# Fitting a minibinder to a Bacteroidota SRPBCC family protein

The starting design is a three-helix, 65-residue minibinder that sits against a largely hydrophobic surface of an SRPBCC family protein from Bacteroidota. Every structure and binding effect here is computed, not measured.

Target sequence: MKTMLTFTLTVLLSGNLFAQTQSFTVTREIAVSTDSVWTIVGENYADIAKSHPQLSASHYVEGTPLNGEGCERLCSFSDNGKKFTRERMTEYNEEEYSFKAEILGVNGLPIDTTQSYMLYNLEVINDTATTISLTMVYRTNPAFLGMLAKGKFKKGIEDYAIAIQHYALTGEEVNPENFKRIKKLYN

Starting binder: MTPLDRLALEVAEKRMSGGEMSKAEIFRKQRKMLRELYFEPDDDALEMAYKMLQKMVKEVLEAAK

Structure prediction before any mutation:
């Protein structure tokens, strides 16, 4: 009886209930020129840790293009090196202010790299105002985590957008140590 | 078999033997499971996992009849 229930339950849960791609978009207006925001997120792609609430470090990957299409970055979420992503810029379009950040590798995160990526898009409001849109498309391993994690991931990307805004407006770098103070400035 | 499947079976087995696993104990086991899968849960995630788990336990108990 237990072996039959275990087999039946495993087939039902592992095959069907929660195997789906999740997505969401975060949008934020930033009172700076679009080229200013583009320099931060696009041209200085590997410097993401200067404007991110959760990254302890980020590094350009040697041997890849210095910026633009094919540039790679290593994003570290922990000081002990156990939690990181390796990401590659693709679909780089400077005229449209857009690109895709593909996830090439991950450690310590439940992300399926073959089905997960970020889309960046900037829209010009005027000479001193920009809208940034950050779209996360993802699937987790195991897949049932995707729905469980969606709220937390969205809050994380909302905080990232605040960090970009603060860095763009003030030049103050944003990191895990100062983000709680900085977040209060933007409500 | 996912770790969520294993927990659902554990809860169902306790109920079939005449006992019950408390919500507090289920939350503790859920946190351990999710952390081993590299996901630190917030309260919303724990409640969602609990609802999923209770539905799965119900299905296991019905299949055992």
């Amino acid at each position: 009886m237990k072996t039959m229930l275990t087999f039946t339950l495993t087939v039902l849960l592992s095959g069907n209930l929660f195997a789906q791609t999740q997505s969401f978009t975060v949008t934020r207006e930033i009172a700076v020129s679009t080229d200013s925001v583009w320099t931060i997120v696009g041209e200085n792609y590997a410097d993401i840790a200067k404007s991110h609430p959760q990254l302890s470090a980020s590094h350009y990957v040697e041997g890849t293009p210095l910026n633009g299409e094919g540039c790679e970055r290593l994003c570290s979420f922990s000081d002990n090196g156990k939690k990181f992503t390796r990401e590659r810029m693709t679909e780089y379009n400077e005229e449209e202010y857009s690109f895709k950040a593909e996830i090439l590798g991950v450690n310590g995160l439940p992300i399926d790299t073959t089905q997960s990526y970020m889309l960046y898009n900037l829209e010009v409001i005027n000479d001193t105002a920009t809208t940034i849109s950050l779209t996360m498309v993802y699937r987790t391993n195991p897949a049932f985590l995707g729905m469980l994690a969606k709220g937390k991931f969205k809050k994380g990307i909302e905080d990232y957008a605040i960090a970009i805004q603060h860095y763009a407006l003030t030049g103050e770098e944003v990191n895990p140590e100062n983000f709680k103070r900085i977040k209060k400035l933007y409500n | 078999m996912t770790p969520l499947d294993r927990l659902a079976l554990e809860v169902a087995e306790k109920r079939m033997s005449g006992g019950e696993m408390s919500k507090a104990e289920i939350f503790r086991k859920q946190r351990k499971m999710l952390r081993e899968l590299y996901f630190e849960p917030d309260d919303d995630a724990l409640e969602m996992a609990y609802k999923m788990l209770q539905k799965m336990v119900k299905e296991v108990l019905e299949a055992a009849k």

The binder's L4, M33 and L37 gather around target F144, while F39, M48, A49 and M52 cover target L148. Helices 1 and 3 also lie along the target's N-terminal helix. In the binder loop after helix 2, Y38 meets target G108 and L109, and E40 and D42 engage target K152 and K155.

Each mutant is built from, and compared with, the incumbent, the best design so far. Changes are always in the binder, and target residues are marked as such.

1. Which binds more strongly, the incumbent or a mutant with L37E, F39Y, M48V and A64S? Prediction: the incumbent, by far. The mutant cannot be placed reliably. L37 in helix 2 normally rests against target P142, F144 and L145, where a charge plausibly fits poorly. But the neighbours of target L148, F39 and M48, also change, as does the peripheral A64, so the cause stays open.

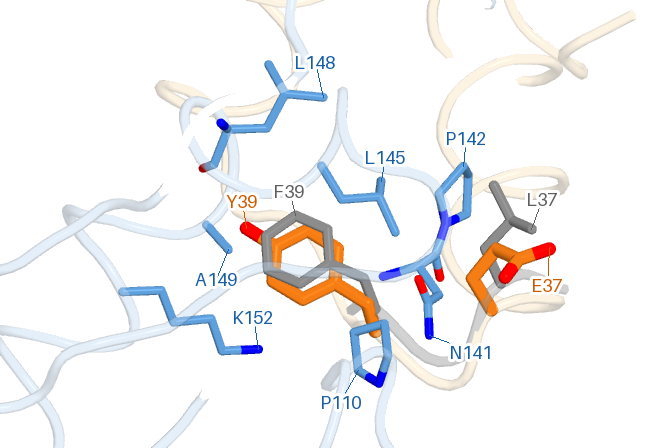
F39Y and L37E, overlaid on the earlier pose near target P142, L145 and L148, with old side chains gray, new ones orange and target residues blue. The close-ups each come from a single predicted structure, whose polar contacts are dashed; the discussion ignores those that don't recur across predictions.

2. Does M48I affect binding? Prediction: it seems to, and binding weakens. Methionine in helix 3 lies against target M147 and L148, whereas isoleucine only grazes them. The shorter, branched side chain probably lacks the reach, and a new contact between L34 and target L148 does not compensate.

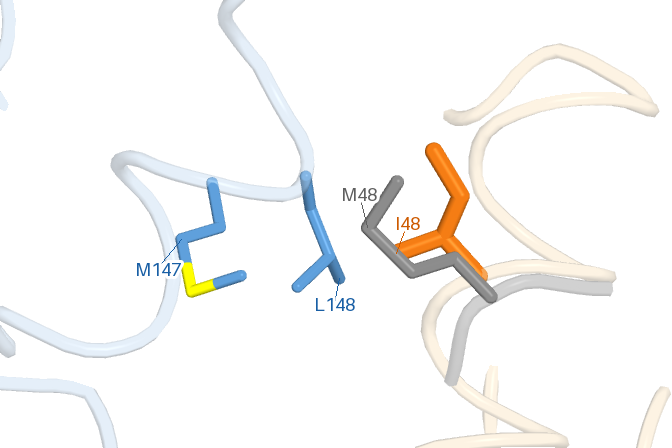
M48I beside target M147 and L148.

3. Does binding survive E40L intact? Prediction: no, it weakens sharply. No dependable pose emerges. E40 makes a backbone hydrogen bond to target K152, which leucine could in principle keep, so that contact alone does not explain the loss. An acid may suit this loop's lysine-rich surroundings.

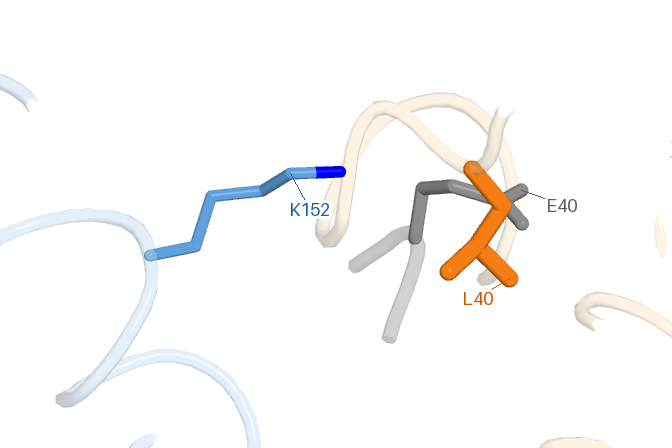
E40L near target K152.

4. With M56Q, is the complex more or less stable? Prediction: about equally stable. Glutamine, similar in length, keeps methionine's contact with target L13, although M52 loses target F18. This helix 3 position apparently tolerates some polarity. The incumbent stays.

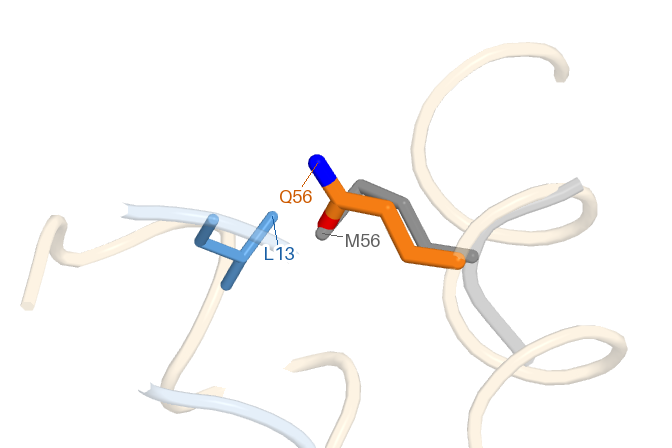
M56Q beside target L13.

5. What is the expected outcome of D42E? Prediction: binding is likely much impaired. The loop aspartate forms a salt bridge with target K155, and the mutant has no trustworthy pose. The charge is unchanged, so the extra methylene may upset the bridge's geometry or the turn into helix 3.

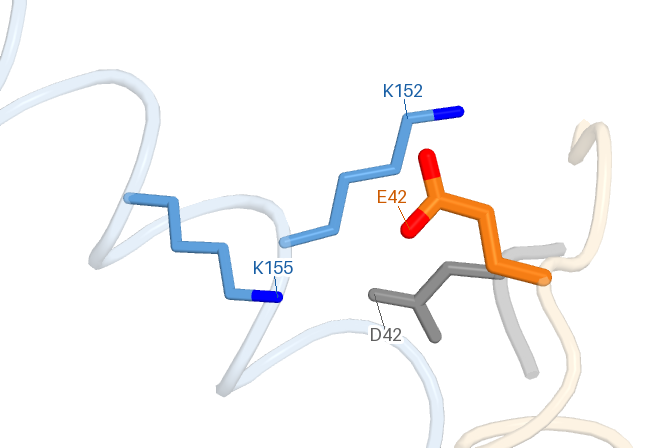
D42E near target K152 and K155.

6. How do M1W and E13R together rank against the incumbent? Prediction: the incumbent binds far more strongly. The mutant's placement is uncertain. M1 only brushes target T6 and T10, while E13 in helix 1 touches target K2. Arginine might repel that lysine, or tryptophan might crowd the target helix, but the effects cannot be separated.

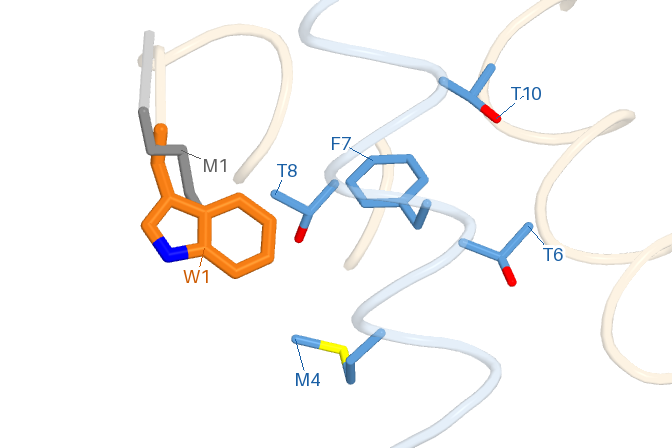
M1W near target T6, F7 and T10.

7. Do L34F, A49V, M52Q and A64L affect binding? Prediction: it appears to weaken greatly. No convincing complex forms. A49 and M52 in helix 3 sit against target L148, with M52 also reaching target F18, while L34 and A64 make only glancing contacts. Added bulk or polarity could disturb this hydrophobic centre, though no single change can be blamed.

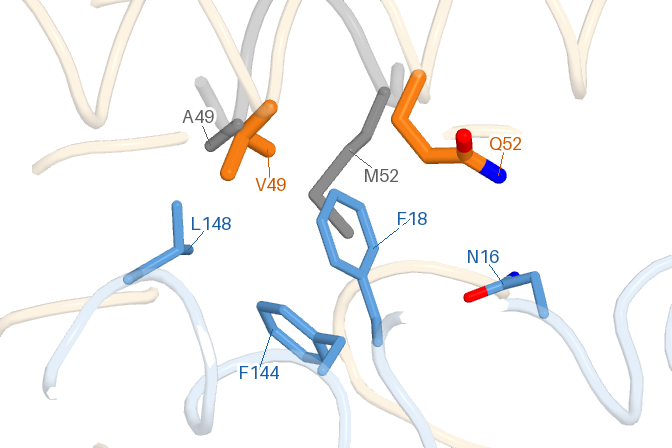
M52Q and A49V near target F18, F144 and L148.

8. Does binding withstand E40R with D42P? Prediction: no, it falls steeply. The model finds no reliable arrangement. Both loop acids facing target K152 and K155 are gone. Arginine brings like charges together, while proline cannot form the salt bridge and constrains the backbone, so either may contribute.

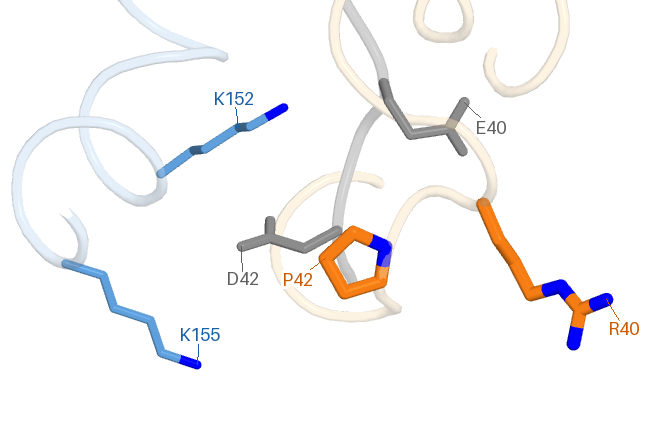
D42P and E40R near target K152 and K155.

9. Do L4M, M33K, A45L and A63G make the complex more or less stable? Prediction: much less stable. Its pose is unresolved. L4 and M33 both lean on target F144, A45 skims target L148, and A63 has no consistent partner. Lysine beside the hydrophobic patch is one suspect, and helix-weakening glycine another.

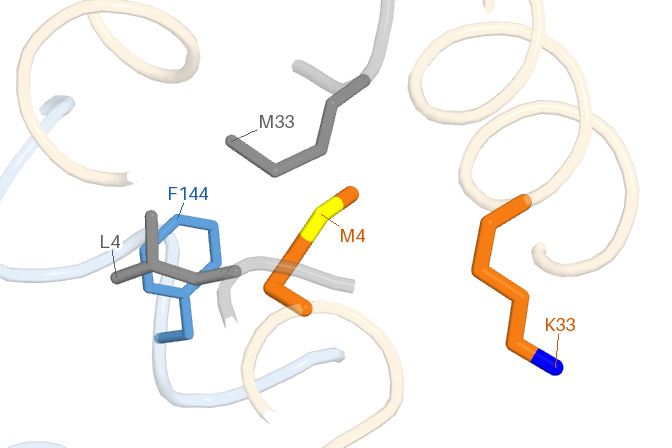
L4M and M33K around target F144.

10. What should we expect from F39D with M52I? Prediction: binding is likely far poorer. Again the binder cannot be positioned with confidence. The loop's F39 spans target L148, A149 and K152, and M52 bridges target F18 and L148. Losing the ring and shortening the methionine probably strips hydrophobic cover, in unknown proportions.

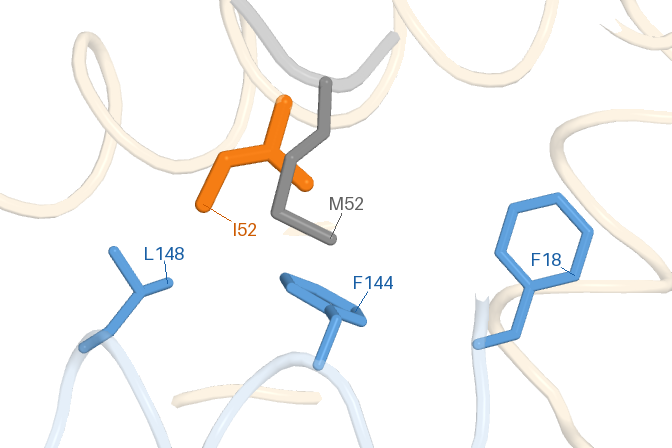
M52I among target F18, F144 and L148.

11. Which binds more strongly, the incumbent or a mutant with Y38H and M56L? Prediction: the mutant appears stronger. Histidine keeps tyrosine's contacts with target G108 and L109, while position 56 moves from target L13 to S14 and F18. The pose shifts: L4 gains target F18, L34 gains target L148, and D5 hydrogen-bonds to target S14. Meanwhile L9 and E13 release the start of the target helix. The new seating may explain the gain, but neither change is isolated. This mutant becomes the incumbent.

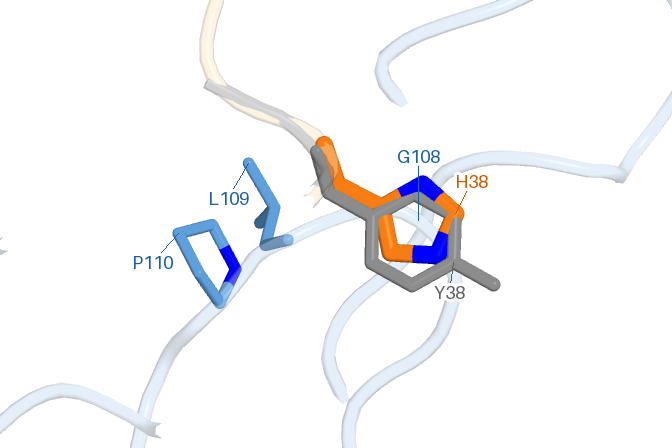
Y38H beside target G108, L109 and P110.

12. Does L9I affect binding? Prediction: it doesn't appear to. Neither side chain at this helix 1 position holds a consistent target contact in the current pose, which may be why branching matters little. T2 picks up target P142, but the incumbent stays.

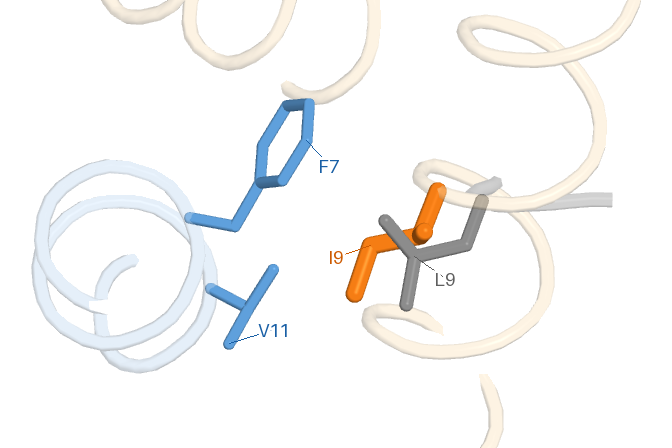
L9I near target F7 and V11.

13. Does binding survive L4F and L56F intact? Prediction: no, it weakens greatly. Both positions lose target F18: F4 retains only target F144, and F56 trades target S14 and F18 for L13. The pose slides, helix 1 gains contacts near the target's N-terminus, and D5 loses its hydrogen bond. L34 and M52 also lose target L148 and F144, respectively. The two rings together seem too bulky for the previous seating.

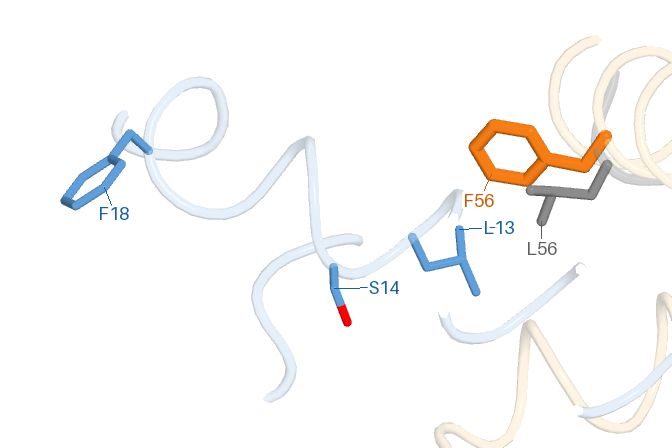
L56F near target L13, S14 and F18.

14. With A45E, is the complex more or less stable? Prediction: more stable. Alanine, early in helix 3, hardly reaches target L148, whereas glutamate forms a salt bridge with target K152. F39 also gains that lysine and K55 gains target F18, though M48 loses target M147. The new charge pair at the hydrophobic patch's rim is the likely benefit. A45E joins the incumbent.

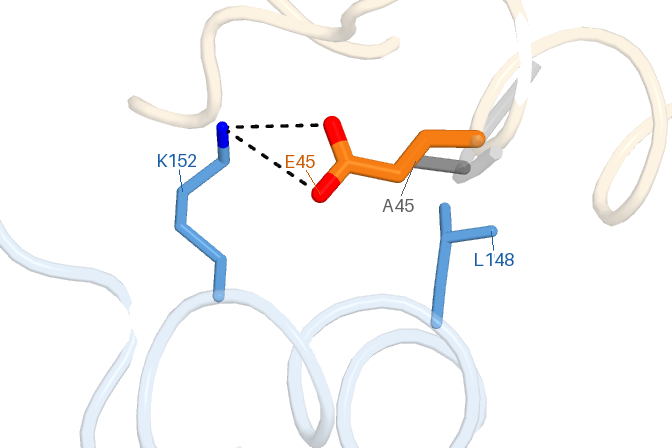
A45E beside target L148 and K152.

15. What is the expected outcome of L37N with A49L? Prediction: binding is likely impaired. Asparagine keeps target P142 but gives up target F144 and L145. The larger residue at 49 meets target F144 instead of L148, and K55 loses target F18. Lost hydrophobic contact or crowding in helix 3 could each be responsible.

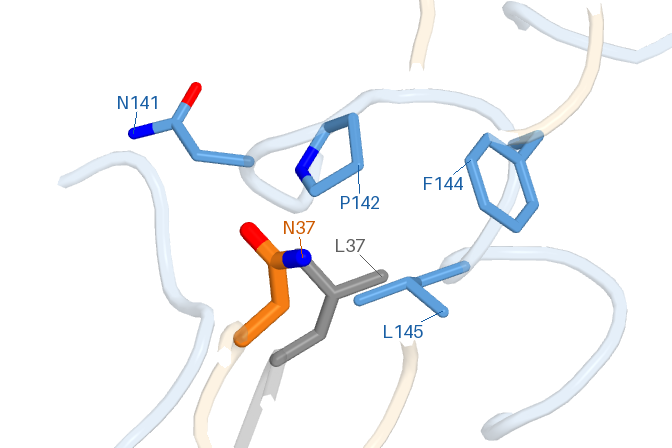
L37N near target P142, F144 and L145.

16. How does a mutant with T2S, L37N, E40D and E59I rank against the incumbent? Prediction: the mutant appears stronger, and it takes over. Position 2 exchanges contact with target P142 and F144 for a hydrogen bond to target S14. I59 in helix 3 settles against target L13, which glutamate only grazed, and D40 remains an acid lightly touching target K152. N37 again keeps only target P142, but P3, L34 and F39 gain target P142, F144 and L145, respectively, perhaps compensating. K55 loses target F18. L37N is therefore tolerable in this company, though no change earns individual credit.

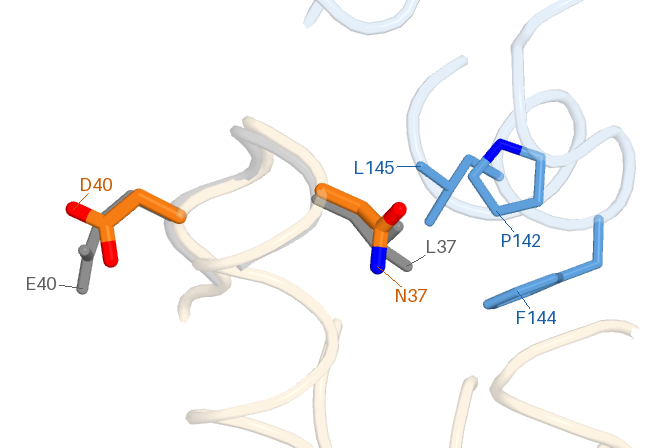
L37N and E40D, with target P142, F144 and L145.

This last mutant is the best overall, carrying T2S, L37N, Y38H, E40D, A45E, M56L and E59I. It is predicted to bind far better than the start, with a confidently modelled interface.

Final binder: MSPLDRLALEVAEKRMSGGEMSKAEIFRKQRKMLRENHFDPDDDELEMAYKMLQKLVKIVLEAAK

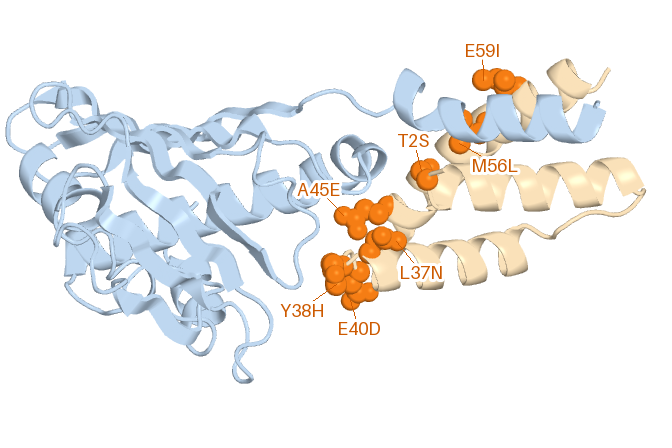
The final complex, with the target pale blue, the binder pale orange and side chains that differ from the start as orange spheres.

What does this target want? The predictions favor hydrophobic cover over target F144, L145 and L148, supplied by the binder's P3, L4, M33, L34, F39, M48, A49 and M52. Along target L13, S14 and F18, they favor aliphatic side chains at 56 and 59, with S2 and D5 hydrogen-bonding to target S14. H38 meets the target's G108 and L109 loop. Near the target lysines they favor acids: glutamate at 45, aspartate at 42, and either at 40.

The clearest things to avoid, each tested alone, are isoleucine at 48, leucine at 40 and glutamate at 42. Paired phenylalanines at 4 and 56 also fare badly. Charges at 33, 37 or 39 and larger residues at 49 look risky too, but that evidence comes only from combined changes.